How does an antibody hold a surface where acidic and basic side chains lie close together, mixed with loop backbone and a few hydrophobic groups? Every polar atom it covers gives up water and needs a new partner. That is the problem posed by this site on the putative pterin-4-alpha-carbinolamine dehydratase of Alkaliphilus metalliredigens.

Target sequence: MNNLAEKKCIPCSLGTPPLSSDEIKRYISQLHEEWKVINDHHLEREFKFKNFKEALSYTNVIGQLAEKEGHHPDMLLSWGKVKITLFTHKIDGLSESDFVFAAKVDKQQSE

Starting antibody Fv: VH: EVQLVESGGGLVQPGGSLKLSCAASGFTGNDYSVNWVRQAPGKGLEWVARIASKDHLYDTYYADSVKDRFTISRDDSKNTAYLQMNNLKTEDTAVYYCARRDYSTDESKDYWGQGTLVTVSS VL: QTVVTQEPSLTVSPGGTVTLTCGSSTGALKPHSKVNWVQQKPGQAPRGLIGSVFQRYSGTPARFSGSLLGGKAALTLSGVQPEDEAEYYCLLELIPSEVFGGGTKLTVL

Structure prediction before any mutation:
């Protein structure tokens, strides 16, 4: 967990294959248990809040992390909820950077 | 009718060992962690250890006070988690609770057992 | 290393309102912090009440609410009942560990 959060999000080259099922299992074990892998294609996690204002504030926190790392999740903001979806669009699947980003989200939650 | 039942507590001398069990019944979810939490007589709750779900490769975590002495494990075929406690010290005297935290629903609810008493004394 | 601080004891009259707080030694708690509230009545096992700062679990009476107050998590009981006499713990989920506060003994007189 801490090792993964200390890595940098590195862009994939064109033609890089997505991570295998075995690789995904090794990475997901290093993340908070609320992270789910969907169809070996993307990570998802929902964060719940008291109201829309707090959810919006958290969306901005994650947005700032995304800009710092150069790796950008999909974020769905709803009243009292932020759903984060992570995958690498260039390869239409999961890369190490997706798991590195999720680990940084976990690290922020612990701070 | 969900239920967690701890067992295996008892009286042991310092330096001794015990193995606790946490048997689960009535659960339908698959994505959960199991935690051990202890409470010394007249004291508050203290987190001891966690074991993650199969999807997280059963990774284990320990409080510093028990690291290298305690080992948490689980057997999903028996719906049971275990806490192997070695080199026990008098400060390990406590009621030990197992707690299960499920992640498979929108409501992340925990469930607690009734506890089992471990007494470490000479 | 992280210390979680709660009031050691509080007293409230039946029907009254009381707020318990939970602070972290590492800094202000935030809306995205994983803070849980646990009730323990004398001689009983603990029972979860609220997760993720605000989220009331199924079966938790509506008189219990979670909030943030000045960088601390807060548990407010409105319209306190005699059966609410218990010890209340906050729990911070820190990755990879978890840390309980010292607990607040709530007396209902």
């Amino acid at each position: 967990m801490n090792n993964l959060a200390e890595k940098k999000c590195i862009p994939c080259s064109l033609g890089t294959p997505p991570l295998s099922s075995d690789e995904i299992k090794r990475y997901i074990s290093q993340l908070h248990e609320e992270w789910k892998v969907i169809n070996d294609h993307h990570l998802e996690r929902e964060f719940k809040f008291k109201n829309f204002k707090e959810a919006l504030s958290y969306t901005n926190v994650i947005g700032q992390l995304a800009e710092k790392e150069g790796h950008h999740p999909d974020m769905l903001l709803s009243w009292g909820k932020v759903k984060i979806t992570l995958f690498t669009h260039k390869i239409d699947g999961l890369s190490e950077s997706d798991f590195v980003f999720a680990a940084k989200v976990d690290k922020q939650q612990s701070e | 009718e969900v239920q967690l039942v701890e067992s295996g507590g008892g009286l042991v001398q310092p330096g001794g060992s015990l193995k606790l069990s946490c048997a689960a019944s009535g659960f339908t979810g698959n994505d959960y962690s199991v935690n051990w939490v202890r409470q010394a007589p007249g004291k508050g709750l203290e987190w001891v250890a966690r074991i993650a779900s199969k999807d997280h490769l059963y990774d284990t975590y320990y409080a510093d006070s028990v690291k290298d002495r305690f080992t948490i494990s689980r057997d999903d075929s028996k719906n049971t988690a275990y806490l192997q406690m070695n080199n026990l010290k008098t400060e390990d005297t406590a009621v030990y609770y197992c707690a299960r935290r499920d992640y498979s629903t929108d409501e992340s609810k925990d469930y607690w057992g009734q506890g089992t008493l471990v007494t470490v004394s000479s | 290393q992280t210390v979680v601080t709660q009031e050691p004891s509080l007293t409230v009259s039946p029907g009254g309102t009381v707020t318990l707080t939970c602070g972290s030694s590492t800094g202000a708690l935030k809306p995205h912090s994983k803070v849980n509230w646990v009730q323990q009545k004398p001689g009983q096992a603990p029972r979860g009440l609220i997760g993720s700062v605000f989220q009331r679990y199924s079966g938790t009476p509506a008189r219990f609410s979670g909030s943030l107050l000045g960088g601390k998590a807060a548990l407010t009981l409105s319209g306190v009942q005699p059966e609410d006499e218990a010890e209340y713990y906050c729990l911070l989920e820190l990755i990879p560990s978890e840390v309980f506060g010292g607990g607040t003994k709530l007396t209902v007189l």

All structures and binding changes here are computed predictions, unconfirmed by measurement. Binder residues carry HC (heavy chain) or LC (light chain), and residues without either belong to the target. Numbering runs sequentially along each chain. Each mutant is built from and compared with the reference, the best design so far.

## Mutant 1

Q: Could HC H56K + HC L57D cost the binder some of its grip?

A: Yes, the predicted grip loosens, and the start remains the reference. Both CDR-H2 positions become charged, but neither design can be placed reliably on the target, so contacts offer no explanation.

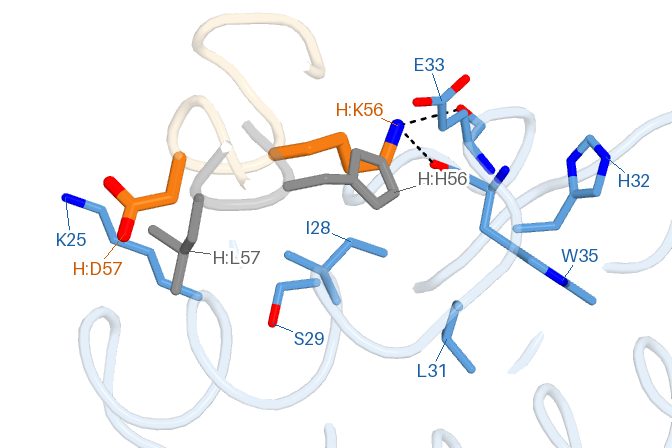
HC H56K + HC L57D near target K25, S29 and E33, with old side chains gray, new ones orange and target residues blue. Only one of the repeated predictions is pictured each time, with dashes for its possible hydrogen bonds; the text goes by what most predictions agree on, which may be fewer bonds.

## Mutant 2

Q: Is HC D31H a gain, a loss or neutral for binding?

A: Probably a loss, as predicted, so it is set aside. CDR-H1 gives up a negative charge, but the binding geometry is too uncertain to say why that might matter.

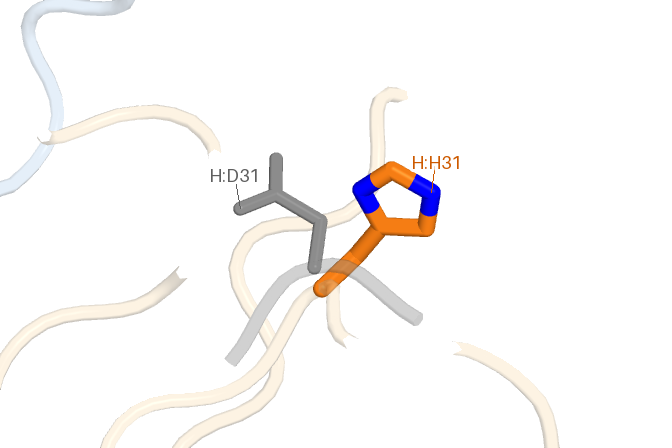
HC D31H, with the old binder laid onto the new pose and no target residue near enough to draw.

## Mutant 3

Q: What does HC A52K + HC S108D do to the interaction?

A: It tightens the modelled interaction, and this mutant becomes the reference. A credible pose now appears. In CDR-H2, HC K52 hydrogen-bonds to the backbone of target S29 and L31 and lies against E33. Lysine plausibly suits the carbonyls exposed where a helix ends. In CDR-H3, HC D108 sits near the similarly charged E34, making the lysine the likelier contributor, though neither substitution is tested alone.

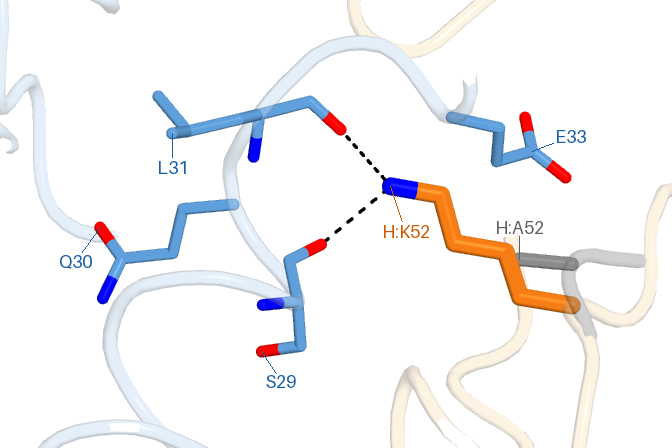
HC A52K beside target S29, L31 and E33.

## Mutant 4

Q: Any binding benefit from HC K52N + HC L57E?

A: None. The pair is a large predicted liability and is dropped. No dependable pose remains. Asparagine may be too short to reach the backbone that HC K52 binds, while glutamate replaces the leucine resting on target K25 and R26.

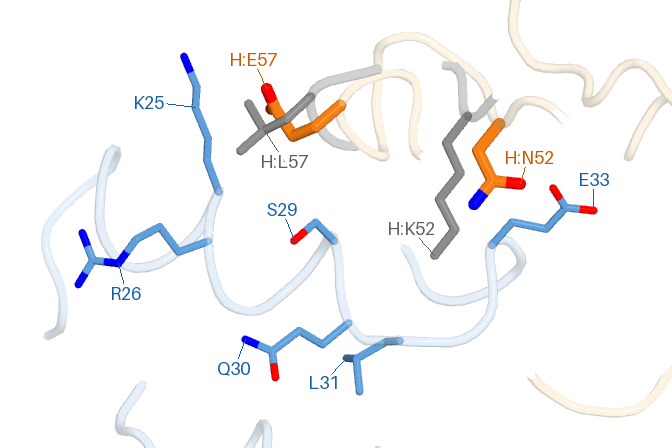
HC K52N + HC L57E with target K25, R26, S29 and L31.

## Mutant 5

Q: How does HC K54E + HC H56Y + LC F54H alter the interaction?

A: The computed interaction is greatly enhanced, and all three enter the reference. HC Y56 keeps the histidine's packing on target I28, S29 and E33 and adds hydrogen bonds to the backbone of E33 and W35. In CDR-L2, phenylalanine only leaned on K50, whereas LC H54 contacts F49 and K50 and bonds to their backbone. HC E54 merely grazes K25. Rings that also hydrogen-bond seem to suit these loops, but the credit cannot be divided.

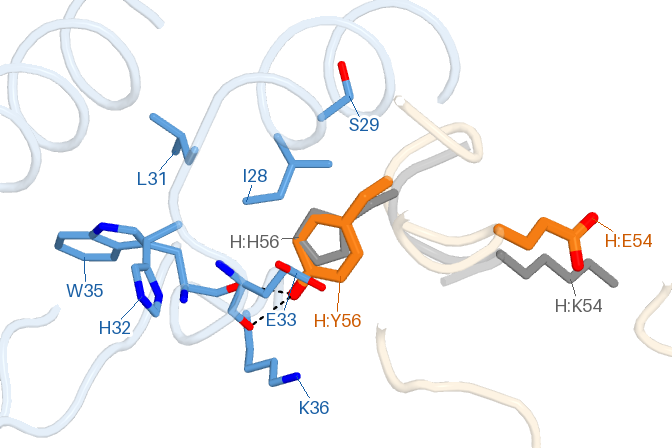
HC K54E + HC H56Y with target I28, S29, E33 and W35.

## Mutant 6

Q: Could HC Y32H + HC Y103K weaken the binder's hold?

A: Yes, the predicted hold loosens sharply, so the reference stays. HC position 32 only brushes target E33 either way. In CDR-H3, HC Y103 lies across target H32, E33 and E34, while lysine reaches only E34, forming a salt bridge. The HC D31 bridge to K36 and the LC E93 bond to target H32 also disappear. The new charge pair apparently cannot repay these losses.

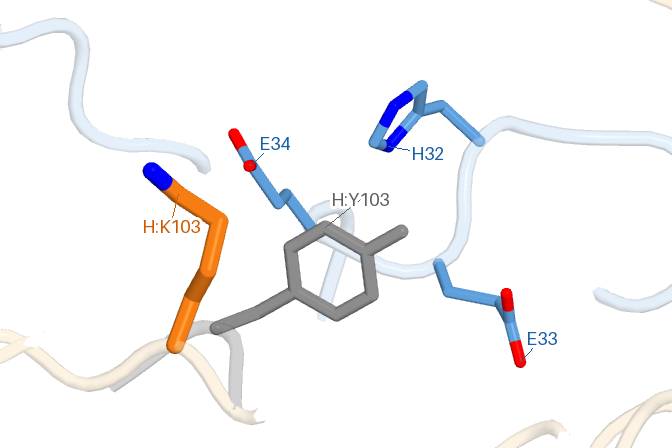
HC Y103K against target H32, E33 and E34.

## Mutant 7

Q: Would you label HC Y56S + LC I95N a gain, a loss or neutral?

A: Neutral in the prediction, and neither is kept. HC S56 loses the tyrosine's backbone bonds and touches only target S29. In CDR-L3, LC N95 stays against target H32 and trades packing on target D106 for a hydrogen bond. Either new contacts compensate, or HC Y56 matters less than its contacts suggest.

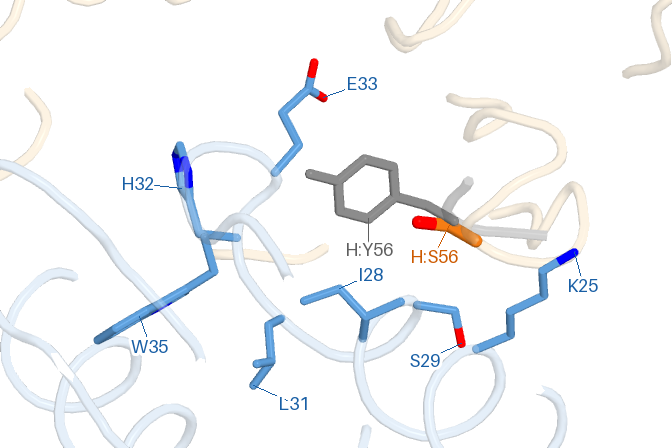
HC Y56S near target I28, S29, E33 and W35.

## Mutant 8

Q: What does HC K52H + LC A28N do to binding?

A: It loosens predicted binding considerably and is discarded. HC H52 hydrogen-bonds to target E33 but loses the backbone of S29 and L31. LC position 28 hardly meets E111 before or after, so losing the lysine is the likelier cause, consistent with mutant 4.

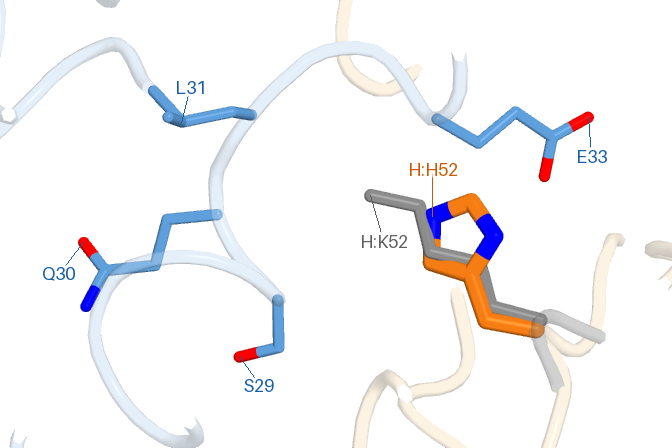
HC K52H beside target S29, L31 and E33.

## Mutant 9

Q: Any benefit from LC K34L + LC H54F + LC Q55M?

A: No benefit and no harm are predicted, so the reference stands. In CDR-L1, LC L34 gives up a salt bridge with target E34 but escapes the positive charge of R45, effects that may cancel. LC F54 loses the histidine's backbone bonds, at no evident net cost in this combination. LC position 55 still only skims K48.

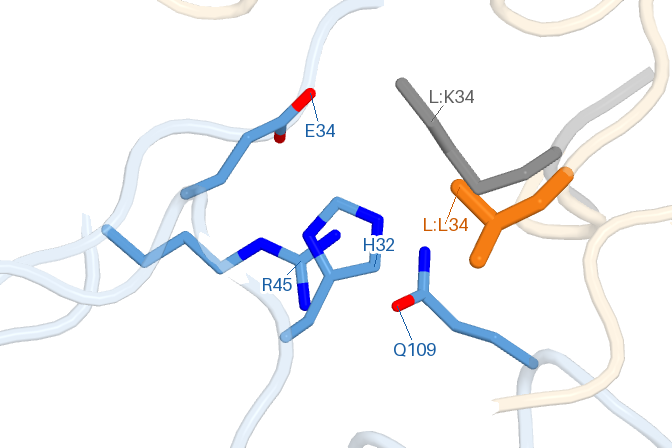
LC K34L among target E34, R45 and Q109.

## Mutant 10

Q: How does the LC H32Y substitution alter the interaction?

A: The modelled interaction is enhanced, giving a new reference. This CDR-L1 tyrosine keeps the histidine's contacts with target F49 and Y58 and its backbone hydrogen bond to Q109, and adds packing against Q108 and Q109. Here the gain belongs to one substitution, probably because the larger ring covers more of this partly aromatic patch.

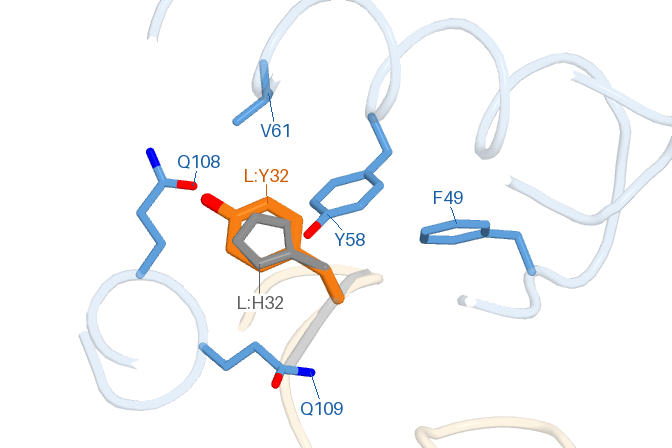
LC H32Y against target F49, Y58, Q108 and Q109.

## Mutant 11

Q: Could HC S33T + HC D110E + LC S33H cost some grip?

A: No, the predicted grip stays about the same, and the reference is unchanged. HC T33 preserves a hydrogen bond to target E33, and HC position 110 has no lasting contact either way. LC H33 bonds to the backbone of Q108 and E111, but its neighbours lose packing on Q109, possibly offsetting the gain.

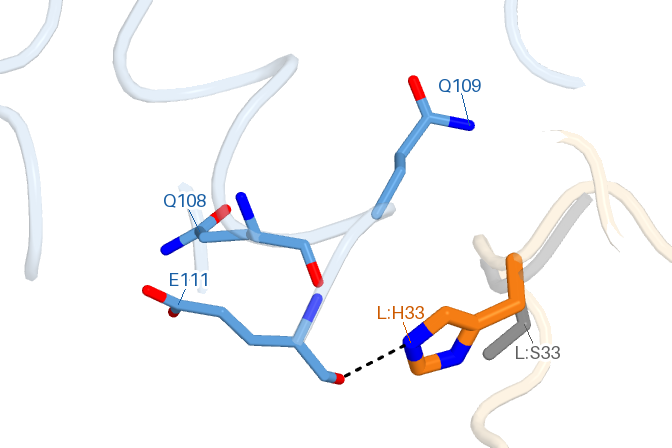
LC S33H near target Q108, Q109 and E111.

## Mutant 12

Q: Is LC K34N + LC I95Y a gain, a loss or neutral?

A: A predicted gain, and both join the reference. Where isoleucine touched target H32 and D106, LC Y95 spreads over L31, H32 and E33, hydrogen-bonding to the backbone and side chain of E33. HC R50 gains a salt bridge to that same glutamate. LC N34 keeps contact with Q109 while shedding both the attraction to E34 and the repulsion from R45. Fuller engagement of E33 is a plausible reason for the pair's gain.

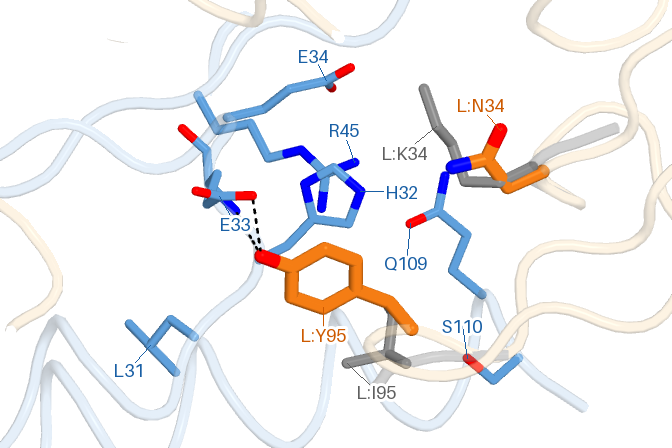
LC K34N + LC I95Y with target L31, H32, E33, E34 and R45.

## Mutant 13

Q: What does LC N34Q do to the interaction?

A: Nothing notable; the computed interaction holds, and the reference keeps asparagine. Both amides rest on target Q109, suggesting that this position tolerates extra length.

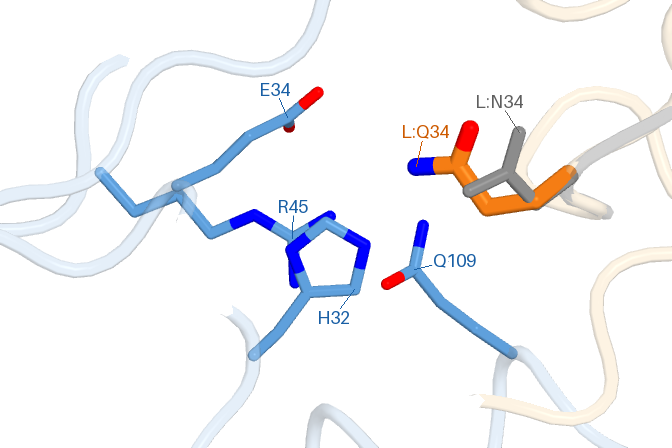
LC N34Q near target E34, R45 and Q109.

## Mutant 14

Q: Any binding benefit from HC D106P + LC N34S + LC Y95L?

A: Neither benefit nor harm is expected, and none is carried forward. LC L95 loses the tyrosine's bonds to target E33, and the HC R50 bridge goes too. LC S34 still touches Q109. Meanwhile, HC P106 removes a negative charge near E46, and LC H54 picks up contacts with K48, which may compensate.

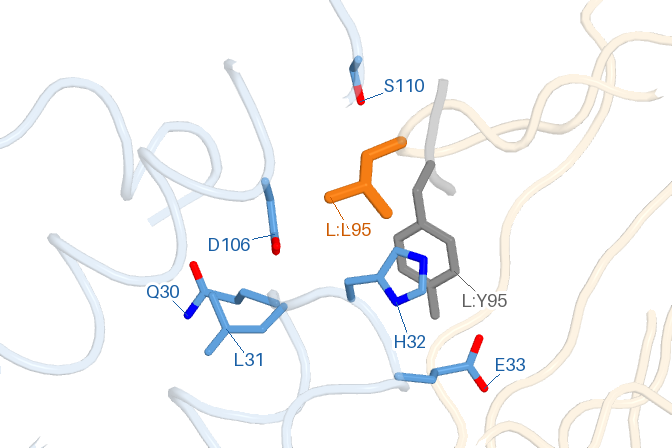
LC Y95L with target L31, H32, E33 and D106.

## Mutant 15

Q: How does LC P31K + LC Y32A + LC S33N alter the interaction?

A: The predicted interaction is greatly diminished, so the reference stays. LC A32 keeps the backbone bond to target Q109 but loses the ring's contacts with F49, Y58 and V61. LC K31 exchanges packing on target E54 for a bond to the K48 backbone, and LC N33 settles against Q109. Uncovering the hydrophobic patch probably outweighs these additions.

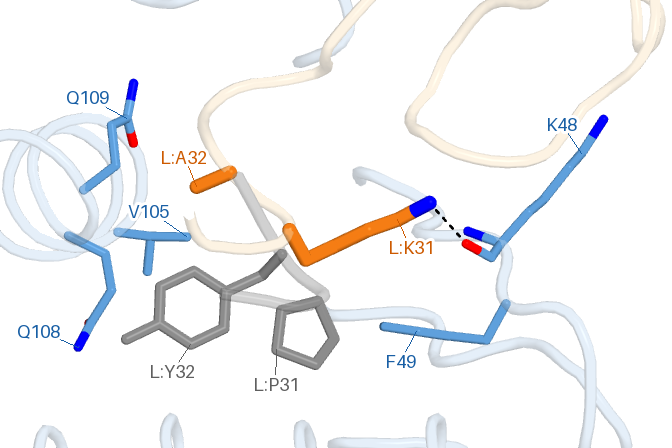
LC P31K + LC Y32A near target K48, F49 and Q109, with the old binder laid onto the new pose.

## Mutant 16

Q: Could HC E54K + LC H54F + LC Y95L cost the binder some grip?

A: Yes, the modelled grip loosens, and the reference is retained. LC F54 loses contact with target F49 and the bond to the K50 backbone. LC L95 lets go of E33, as does HC R50. HC position 54 has little contact to lose, so the light-chain substitutions look more responsible.

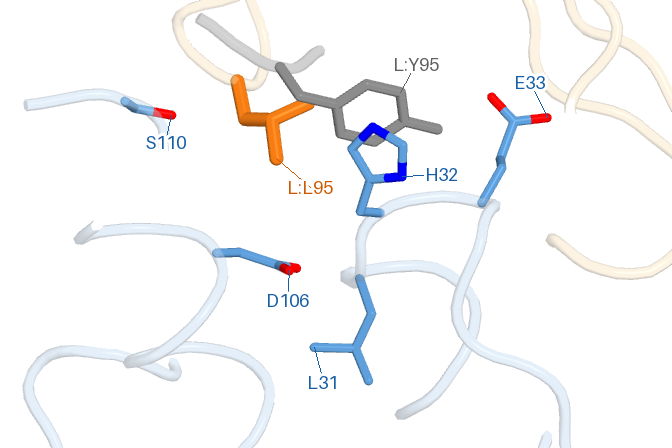
LC Y95L beside target H32, E33 and D106.

## Mutant 17

Q: Would you label LC P31N + LC Y32T + LC Y95H a gain, a loss or neutral?

A: A large predicted loss, so all are dropped. The mutant has no trustworthy pose, leaving its contacts unknown. It replaces residues that cover both the target's F49 patch and its E33 loop, perhaps weakening separate footholds at once.

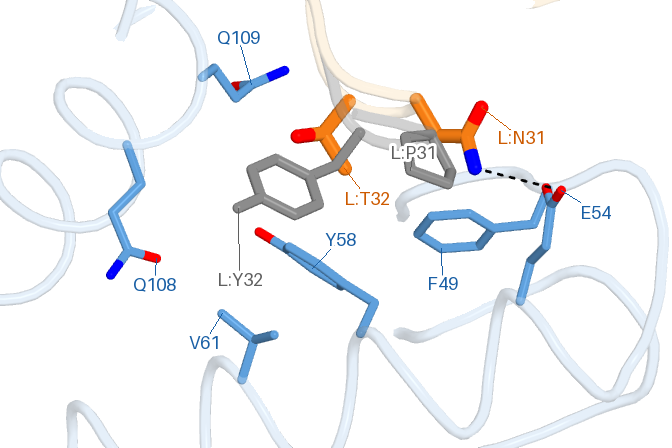
LC P31N + LC Y32T with target F49, E54, Y58 and V61.

## Mutant 18

Q: What does LC H54F + LC Y95L do to the interaction?

A: It loosens the predicted interaction, and the reference stands. As in mutant 16, hydrogen bonds to target K50 and E33 vanish along with the HC R50 bridge, so a loss does not require HC E54K. Each substitution is tolerated in other company, in mutants 9 and 14. Their costs may add up, or their partners there may have masked them.

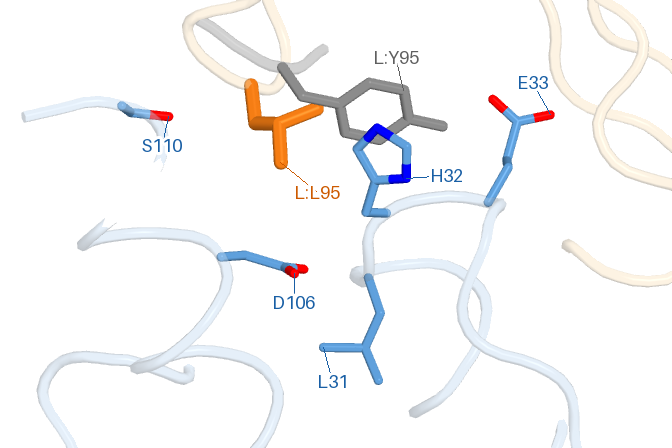
LC Y95L near target L31, H32, E33 and D106.

## What this target wants

The best design is mutant 12, predicted to bind far better than the start. It carries HC A52K + HC K54E + HC H56Y + HC S108D and LC H32Y + LC K34N + LC F54H + LC I95Y.

Final sequence: VH: EVQLVESGGGLVQPGGSLKLSCAASGFTGNDYSVNWVRQAPGKGLEWVARIKSEDYLYDTYYADSVKDRFTISRDDSKNTAYLQMNNLKTEDTAVYYCARRDYSTDEDKDYWGQGTLVTVSS VL: QTVVTQEPSLTVSPGGTVTLTCGSSTGALKPYSNVNWVQQKPGQAPRGLIGSVHQRYSGTPARFSGSLLGGKAALTLSGVQPEDEAEYYCLLELYPSEVFGGGTKLTVL

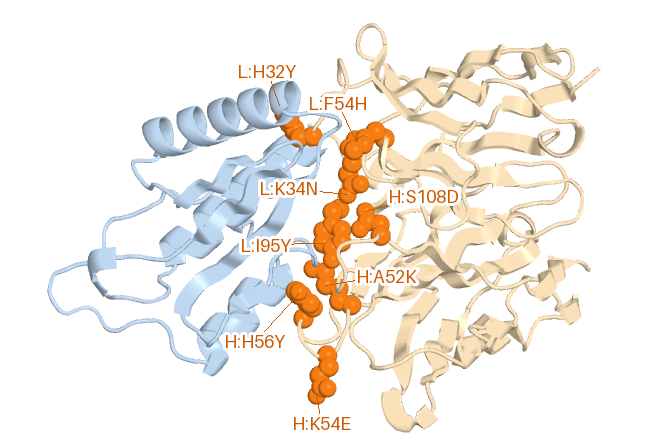
The whole final complex, with the target pale blue, the binder pale orange and side chains that differ from the start as orange spheres.

Along target S29 to E34, the predictions favor a long hydrogen-bond donor, lysine, at HC 52 and a broad aromatic ring at HC 103. Tyrosine at LC 95 and arginine at HC 50 engage E33, while HC L57 rests on the adjoining helix. Over F49, Y58 and V61, they favor tyrosine at LC 32, the only gain isolated by a single substitution. Nearby, histidine at LC 54 offers both packing and a bond to the K50 backbone.

There appears to be more freedom at LC 34, and HC 56 accepts serine in one combination. The predictions argue against replacing HC K52, shrinking LC Y32, trading the ring of HC Y103 for a charge, or making LC 54 and LC 95 nonpolar together, though these lessons come from combined substitutions. Overall, they favor side chains that cover the surface while giving its exposed backbone a hydrogen-bond partner.